Reading a nanobody interface on a Paracoccus receiver domain

The surface this nanobody covers is a strand, a loop and two flanking helices on a response regulator receiver domain-containing protein from Paracoccus. None of these binders has been made or assayed, so every structure and binding effect below is computed.

Target: MASILLLEDSPTVSDPLRSLLENDGHKVAVCQDAASAIAFIDRNETLDLALVDYWLEQGTAETVLTTLHDKRPDVRVVLITGGSRDVSVETTQWLGALDGIDGFLQKPFSRREIQAIIRQFCG

Starting nanobody: QVQLQESGGGLVQPGGSLRLSCAASGSISGFRFAGWYRQAPGKQREPVAISISEDRTLYAEPVKGRFTISRDNAQNKVYLQMNSLKPEDTAVYYCWLLLAETNVISWGQGTQVTVSS

This is the structural model for those sequences.
Amino acid sequence: MASILLLEDSPTVSDPLRSLLENDGHKVAVCQDAASAIAFIDRNETLDLALVDYWLEQGTAETVLTTLHDKRPDVRVVLITGGSRDVSVETTQWLGALDGIDGFLQKPFSRREIQAIIRQFCG
Amino acid sequence: QVQLQESGGGLVQPGGSLRLSCAASGSISGFRFAGWYRQAPGKQREPVAISISEDRTLYAEPVKGRFTISRDNAQNKVYLQMNSLKPEDTAVYYCWLLLAETNVISWGQGTQVTVSS
Repeated sequence: MASILLLEDSPTVSDPLRSLLENDGHKVAVCQDAASAIAFIDRNETLDLALVDYWLEQGTAETVLTTLHDKRPDVRVVLITGGSRDVSVETTQWLGALDGIDGFLQKPFSRREIQAIIRQFCG
Repeated sequence: QVQLQESGGGLVQPGGSLRLSCAASGSISGFRFAGWYRQAPGKQREPVAISISEDRTLYAEPVKGRFTISRDNAQNKVYLQMNSLKPEDTAVYYCWLLLAETNVISWGQGTQVTVSS
């Protein structure tokens, strides 16, 4: 059982992912924007893993990643991205955030892929 | 678990060359991205080069034209050819891989490169 933060602004992605993770016995907090994710991190509650969608409707998750790195270095971080057709831009942003990133998933990803990365980090 | 081991670091004179190697061992079924970061004393870790695929690479501006990243997917190895070395290239160099089966980023322990002036 792990405590998971999911930062994802699309319910068509977050709803099935939350259901999958909860069915596997994990506690999931879903945030749809950077501000709510930062507020959750600032509460300093139990948190084992953050699944962070890098591209948000109103910009990027860069401030969330920085906040996790600075305030919660104990939390494992998996960067999620999708919808970008510019691999160079994603790679450059990913390079800048690599320190403190433990894994990377590109949408679309399978149930097997997410379960494997959870198993790797959360047992 | 996957372990990464860098090799090929050492002491070299300005203008010299070194070839770094990074070998992956353990339960590895391939990797997608690979790269090199470096950390000089008292500085933050900074990017050097990334291999997105066999044909696609990116380089940090200070190393463009001097460094070449390459990969051997069959042997799960990554290389960094460093030419025209300068004292400012002195750092610990870390390799990393994005593992294809798990999507986990694995880091090496680092290898020291020292360019004496």

Numbering is sequential along each chain, without an antibody scheme. At the start, the binder's CDR3 runs beside the target strand, with backbone hydrogen bonds from binder N103 to target F104 and from binder I105 to target D102. CDR2 and the framework meet the helix carrying target T91 and L95, and the loop after it. Every change below is in the binder, and each mutant is built on the best design so far. Both chains have an L98, so watch whose it is.

Mutant 1. W96Y/N103V/I105V, set against the starting design, is predicted to be a far weaker binder. In the parent, binder W96 rests on target L98, while N103 and I105 pair with the target backbone and I105 also packs against target I101, D102 and G103. The mutant has no reliable pose. Shrinking two hydrophobic side chains together may leave CDR3 poorly supported, but the three changes cannot be separated.

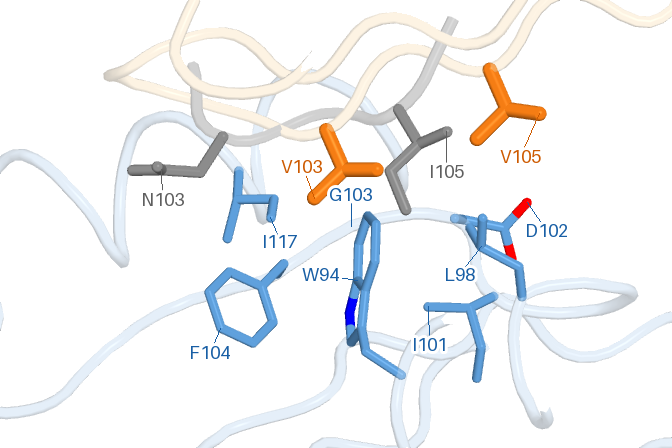
I105V and N103V laid onto the earlier pose near target I101, D102 and F104, with old side chains gray, new ones orange and target residues blue. Here and below, any dashes link polar atoms that lie close in one sampled model; the discussion ignores those that don't recur across predictions.

Mutant 2. For R56Y/L58S, predicted affinity falls steeply. Both positions are in CDR2, where R56 only grazes target V87 and S88, and L58 packs against target T91. No dependable complex emerges. Serine is short and polar, so losing the leucine's packing is a plausible cause, though the tyrosine could also contribute.

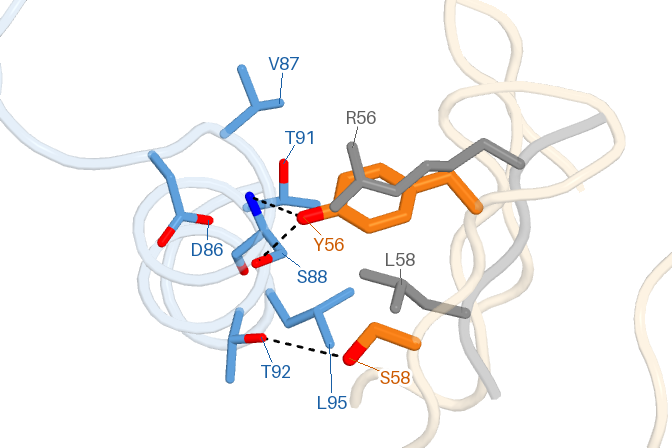
R56Y and L58S beside target V87, S88 and T91.

Mutant 3. R56T/A100V/V104A comes out worse than the best design so far in the prediction. T56 gives up the arginine's light touch on target V87 and S88, and CDR3 position 100 makes no lasting contact as either residue. A104 still packs on target Q120 and F121, as the valine does, and framework R45 gains a salt bridge to target D99. These contacts don't explain the decline.

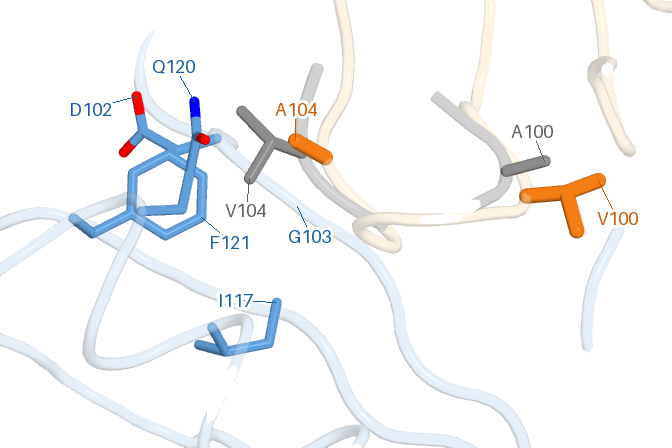
V104A and A100V with target I117, Q120 and F121.

Mutant 4. Carrying T102L/V104A/I105N, the binder is expected to hold the target much more weakly. In the parent, CDR3 residue T102 brushes target I117 and V104 sits against target Q120 and F121. The mutant cannot be placed with confidence. I suspect I105N, which puts a polar amide where a hydrocarbon side chain packs along the target's loop and strand.

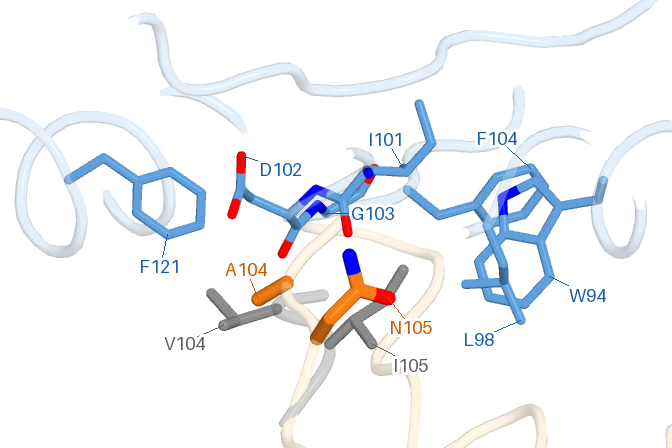
I105N and V104A laid onto the earlier pose near target I101, D102 and F121.

Mutant 5. I52V/V104P looks like a much worse binder in the model. CDR2 residue I52 has only a glancing contact with target V87, whereas V104 packs on target Q120 and F121 and lies between the two backbone-paired residues. The new pose is uncertain. Proline restricts backbone geometry and has no amide hydrogen, so it may distort the stretch that pairs with the target.

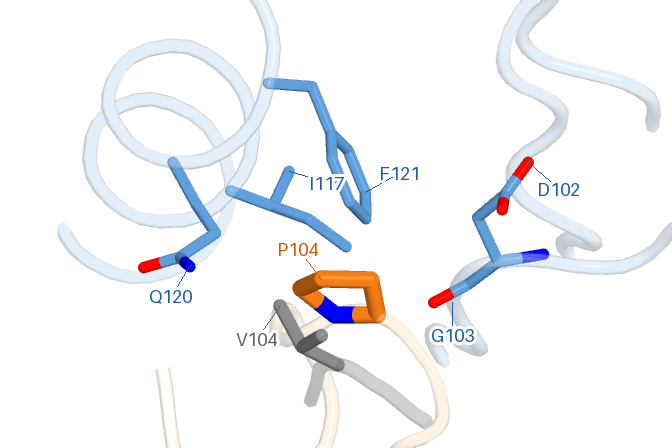
V104P laid onto the earlier pose near target G103, Q120 and F121.

Mutant 6. R32Q/L58T seems to hurt predicted binding badly. In the parent, CDR1 residue R32 hydrogen-bonds to target Q106 and L58 lies against target T91. The mutant settles into no trustworthy pose. Glutamine lacks arginine's reach and charge, and threonine, like serine earlier, offers less hydrophobic surface than leucine. Either loss could matter.

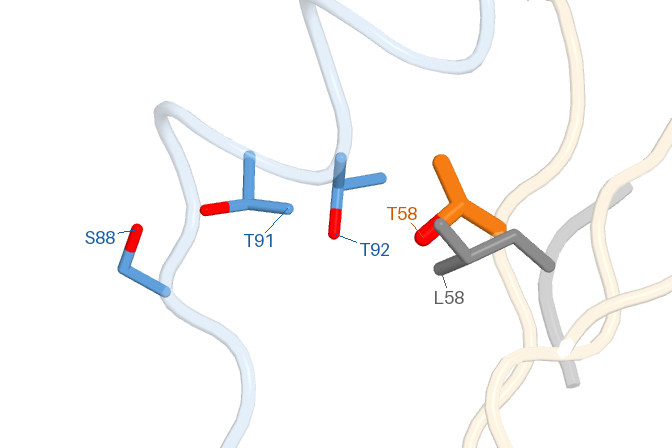
L58T beside target S88, T91 and T92.

Mutant 7. I52F/L98V is, by prediction, a much weaker binder than the best design so far. The changes put an aromatic ring where I52 skims target V87, and shorten the CDR3 leucine that packs on target F104. With no credible pose to inspect, I can only suggest that valine falls short of F104 or that phenylalanine crowds the helix.

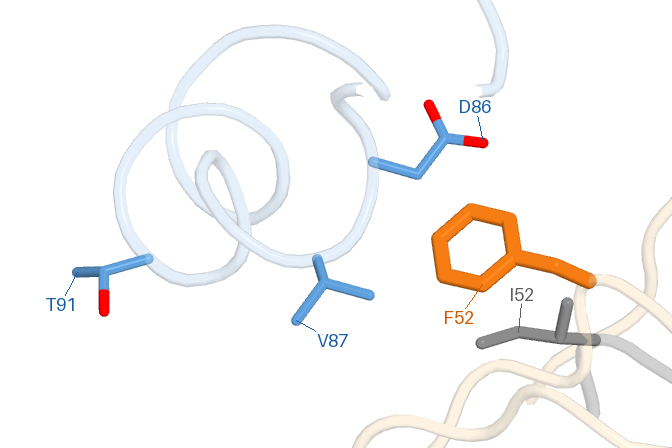
I52F near target D86, V87 and T91.

Mutant 8. With R32S/R56Q/I105R, computed affinity drops sharply. The parent's R32 bond to target Q106 is probably beyond a serine's reach, and R56 has little contact to lose. The model finds no convincing arrangement. Although target D102 is acidic, I105 meets it through backbone bonding and packing, so a long, charged arginine need not suit that spot.

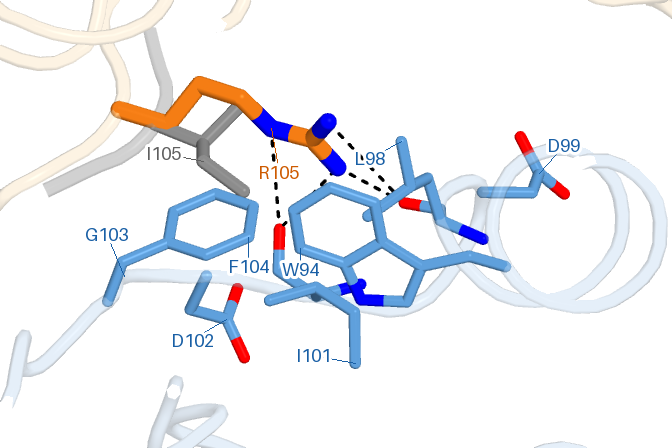
I105R among target L98, D99, I101 and D102.

Mutant 9. I52L/N103L/V104A is predicted to bind better than the best design so far. L103 keeps the backbone bond to target F104, but its side chain packs on target E113 and I117, where the asparagine packed on target L105. A104 stays against target Q120 and F121, and L52 grazes target V87 just as isoleucine does. Elsewhere, binder R32 trades its hydrogen bond with target Q106 for a salt bridge to target E113, and binder T102 now packs on target Q120. Leucine against the hydrophobic I117 is an appealing explanation, but the credit belongs to the set. All three changes carry forward.

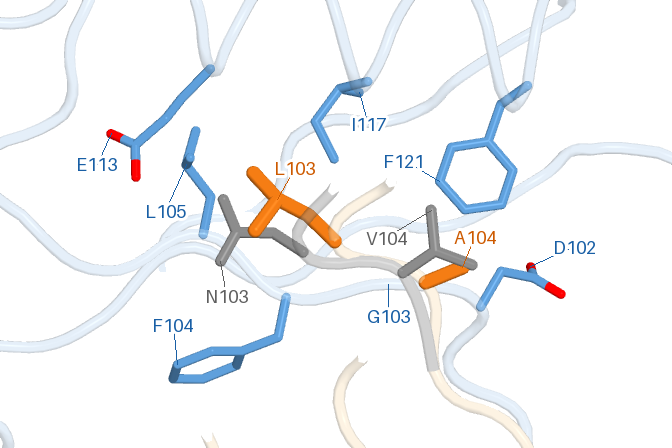
N103L and V104A with target F104, E113, I117 and F121.

Mutant 10. With A104V/I105H, the modelled interaction is far weaker than that of the new best design. Valine returns to the spot where alanine meets target Q120 and F121, and a polar ring replaces the isoleucine lying along target I101 to G103. No firm pose results. Valine is accommodated in the starting design, which points toward histidine, although it might fit less well next to binder L103.

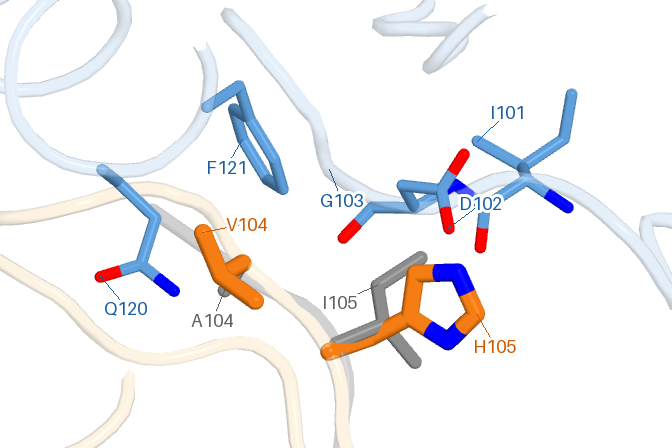
I105H and A104V laid onto the earlier pose near target D102, Q120 and F121.

Mutant 11. R56E/T102I/I105V looks like a far worse binder in the calculation. E56 lightly touches target S84, D86 and V87, where arginine reaches only V87, so a negative charge now approaches an aspartate. I102 merely brushes target I117 and Q120, in place of threonine's packing on Q120. V105 keeps the backbone bond and packs on target D102 and F104, losing I101 and G103. Charge repulsion and looser CDR3 packing are both reasonable suspects.

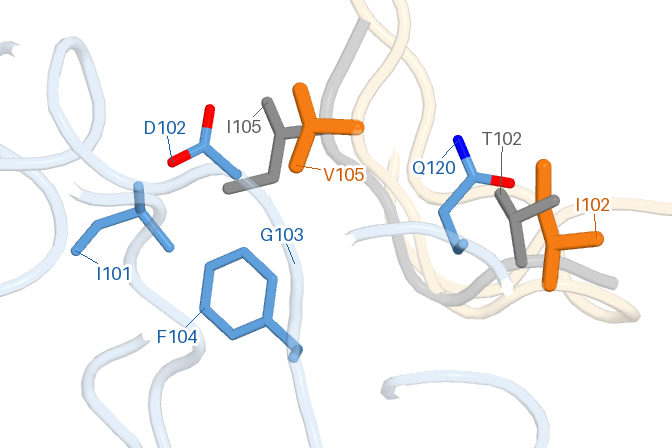
I105V and T102I with target D102, F104 and Q120.

Mutant 12. I50H/R56M/I105V seems to do essentially nothing to predicted binding. In CDR2, H50 packs on target L95 and M56 on target V87 and S88, where the old residues make only slight contact. Binder Y37 gains packing on target L95, and binder W96 on target W94. V105 makes the same contacts as in the previous mutant, so valine there is not enough to cause a large loss in every setting. The added packing may offset a cost of the smaller side chain. These changes are not kept.

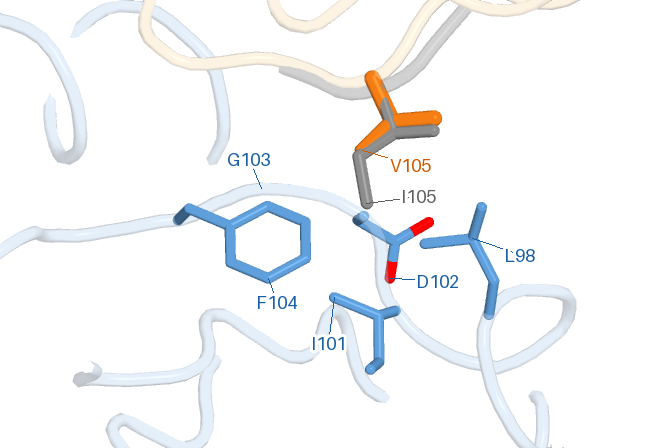
I105V beside target I101, D102 and F104.

Mutant 13. I50K/R56V/E101D, compared with the best design so far, is a much weaker predicted binder. All three original residues are marginal contacts: I50 with target L95, R56 with target V87, and CDR3 residue E101 with target A116. Even so, the mutant's placement is unreliable. Those contacts explain little, though burying a lysine charge against L95 could be costly.

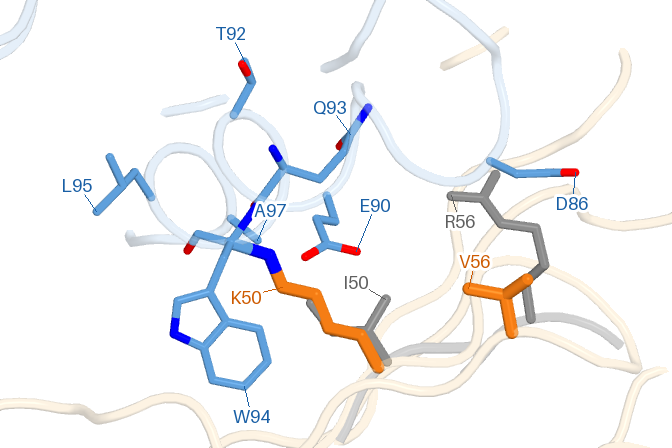
I50K and R56V near target D86, W94 and L95.

Mutant 14. L52S/I105Y brings a large decline in expected affinity. Serine removes the hydrophobic side chain near target V87, and tyrosine puts a bulky ring where I105 fits against target I101, D102 and G103. The complex has no well-defined pose. Space beside the paired backbones may be too tight for the ring, but the serine is not tested separately.

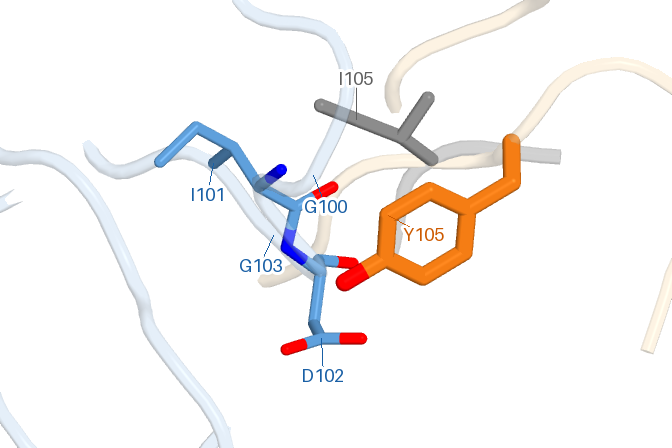
I105Y laid onto the earlier pose near target I101, D102 and G103.

Mutant 15. R56K/L98I/T102S is computed to be far worse than the best design so far. These changes look conservative, yet no secure pose is found. Lysine keeps the charge near target V87, isoleucine shifts the branch point of the side chain resting on target F104, and serine removes a methyl from the one packing on target Q120. CDR3 may depend on exact shape as well as chemical class.

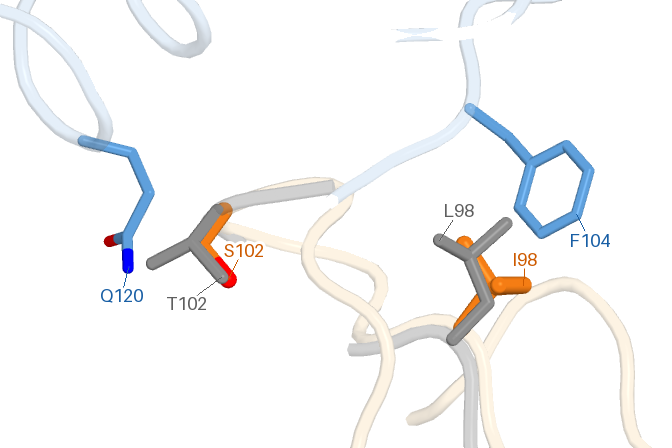
T102S and L98I with target F104 and Q120.

Mutant 16. Carrying I50T/R56T, the binder forms a stronger predicted interaction than the best design so far. T50 packs on target L95, which isoleucine only skims, while T56 keeps a faint contact with target V87. Binder Y37 adds packing on target L95, and binder L52 and W96 on target W94, though I105 loses target G103. Smaller side chains may let this face settle closer to the helix. Several of these contacts also appear in mutant 12 without a gain, so they are not the whole story. Both changes carry forward.

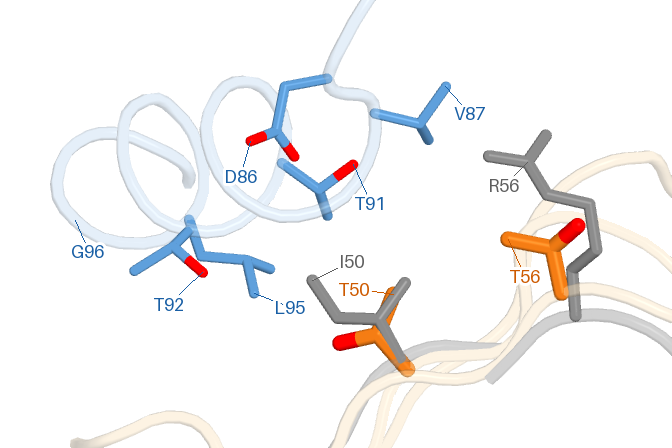
I50T and R56T near target V87, T91 and L95.

Mutant 17. F33W/L98W/I105W looks far worse than that updated design in the prediction. In the parent, CDR1 residue F33 packs on target W94, F104 and Q106, and binder L98 on target F104. Binder I105 meets target L98, I101, D102 and F104. The mutant yields no believable pose, probably because three tryptophans overfill an already packed region.

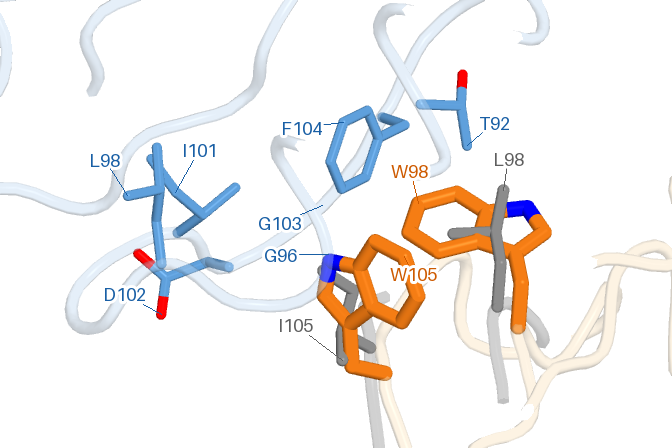
I105W and L98W near target L98, D102 and F104.

The best design overall is mutant 16, which carries I50T/I52L/R56T/N103L/V104A relative to the start. Its interface is modelled with confidence, and it is predicted to bind far better than the starting nanobody.

Final nanobody: QVQLQESGGGLVQPGGSLRLSCAASGSISGFRFAGWYRQAPGKQREPVATSLSEDTTLYAEPVKGRFTISRDNAQNKVYLQMNSLKPEDTAVYYCWLLLAETLAISWGQGTQVTVSS

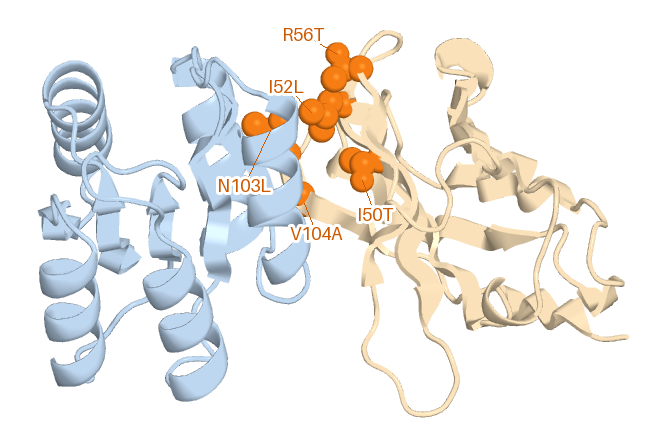
The whole final complex, with the target pale blue, the binder pale orange and the side chains that differ from the start as orange spheres.

So what does this target want? The predictions favor a CDR3 that pairs its backbone with target D102 and F104, through binder positions 105 and 103. The favored side chains are isoleucine at 105 and leucine at 103, the latter reaching target I117. A small alanine at 104 and threonine at 102 cover the helix around target Q120.

They also favor hydrophobic cover for target W94, L95, L98 and F104, supplied by binder F33, Y37, P47, L52, W96, L98 and W107. Binder L58 packs on target S88 and T91, and compact threonines suit positions 50 and 56. Charge is best placed where it has a partner, as with binder R32 at target E113 and binder R45 at target D99.

In the binder, the predictions argue against polar, charged or aromatic residues at 105, proline at 104, lysine at 50, glutamate at 56, small polar residues at 58, and replacing R32 or L98. Every mutant combines changes, so treat these as inferences about each position.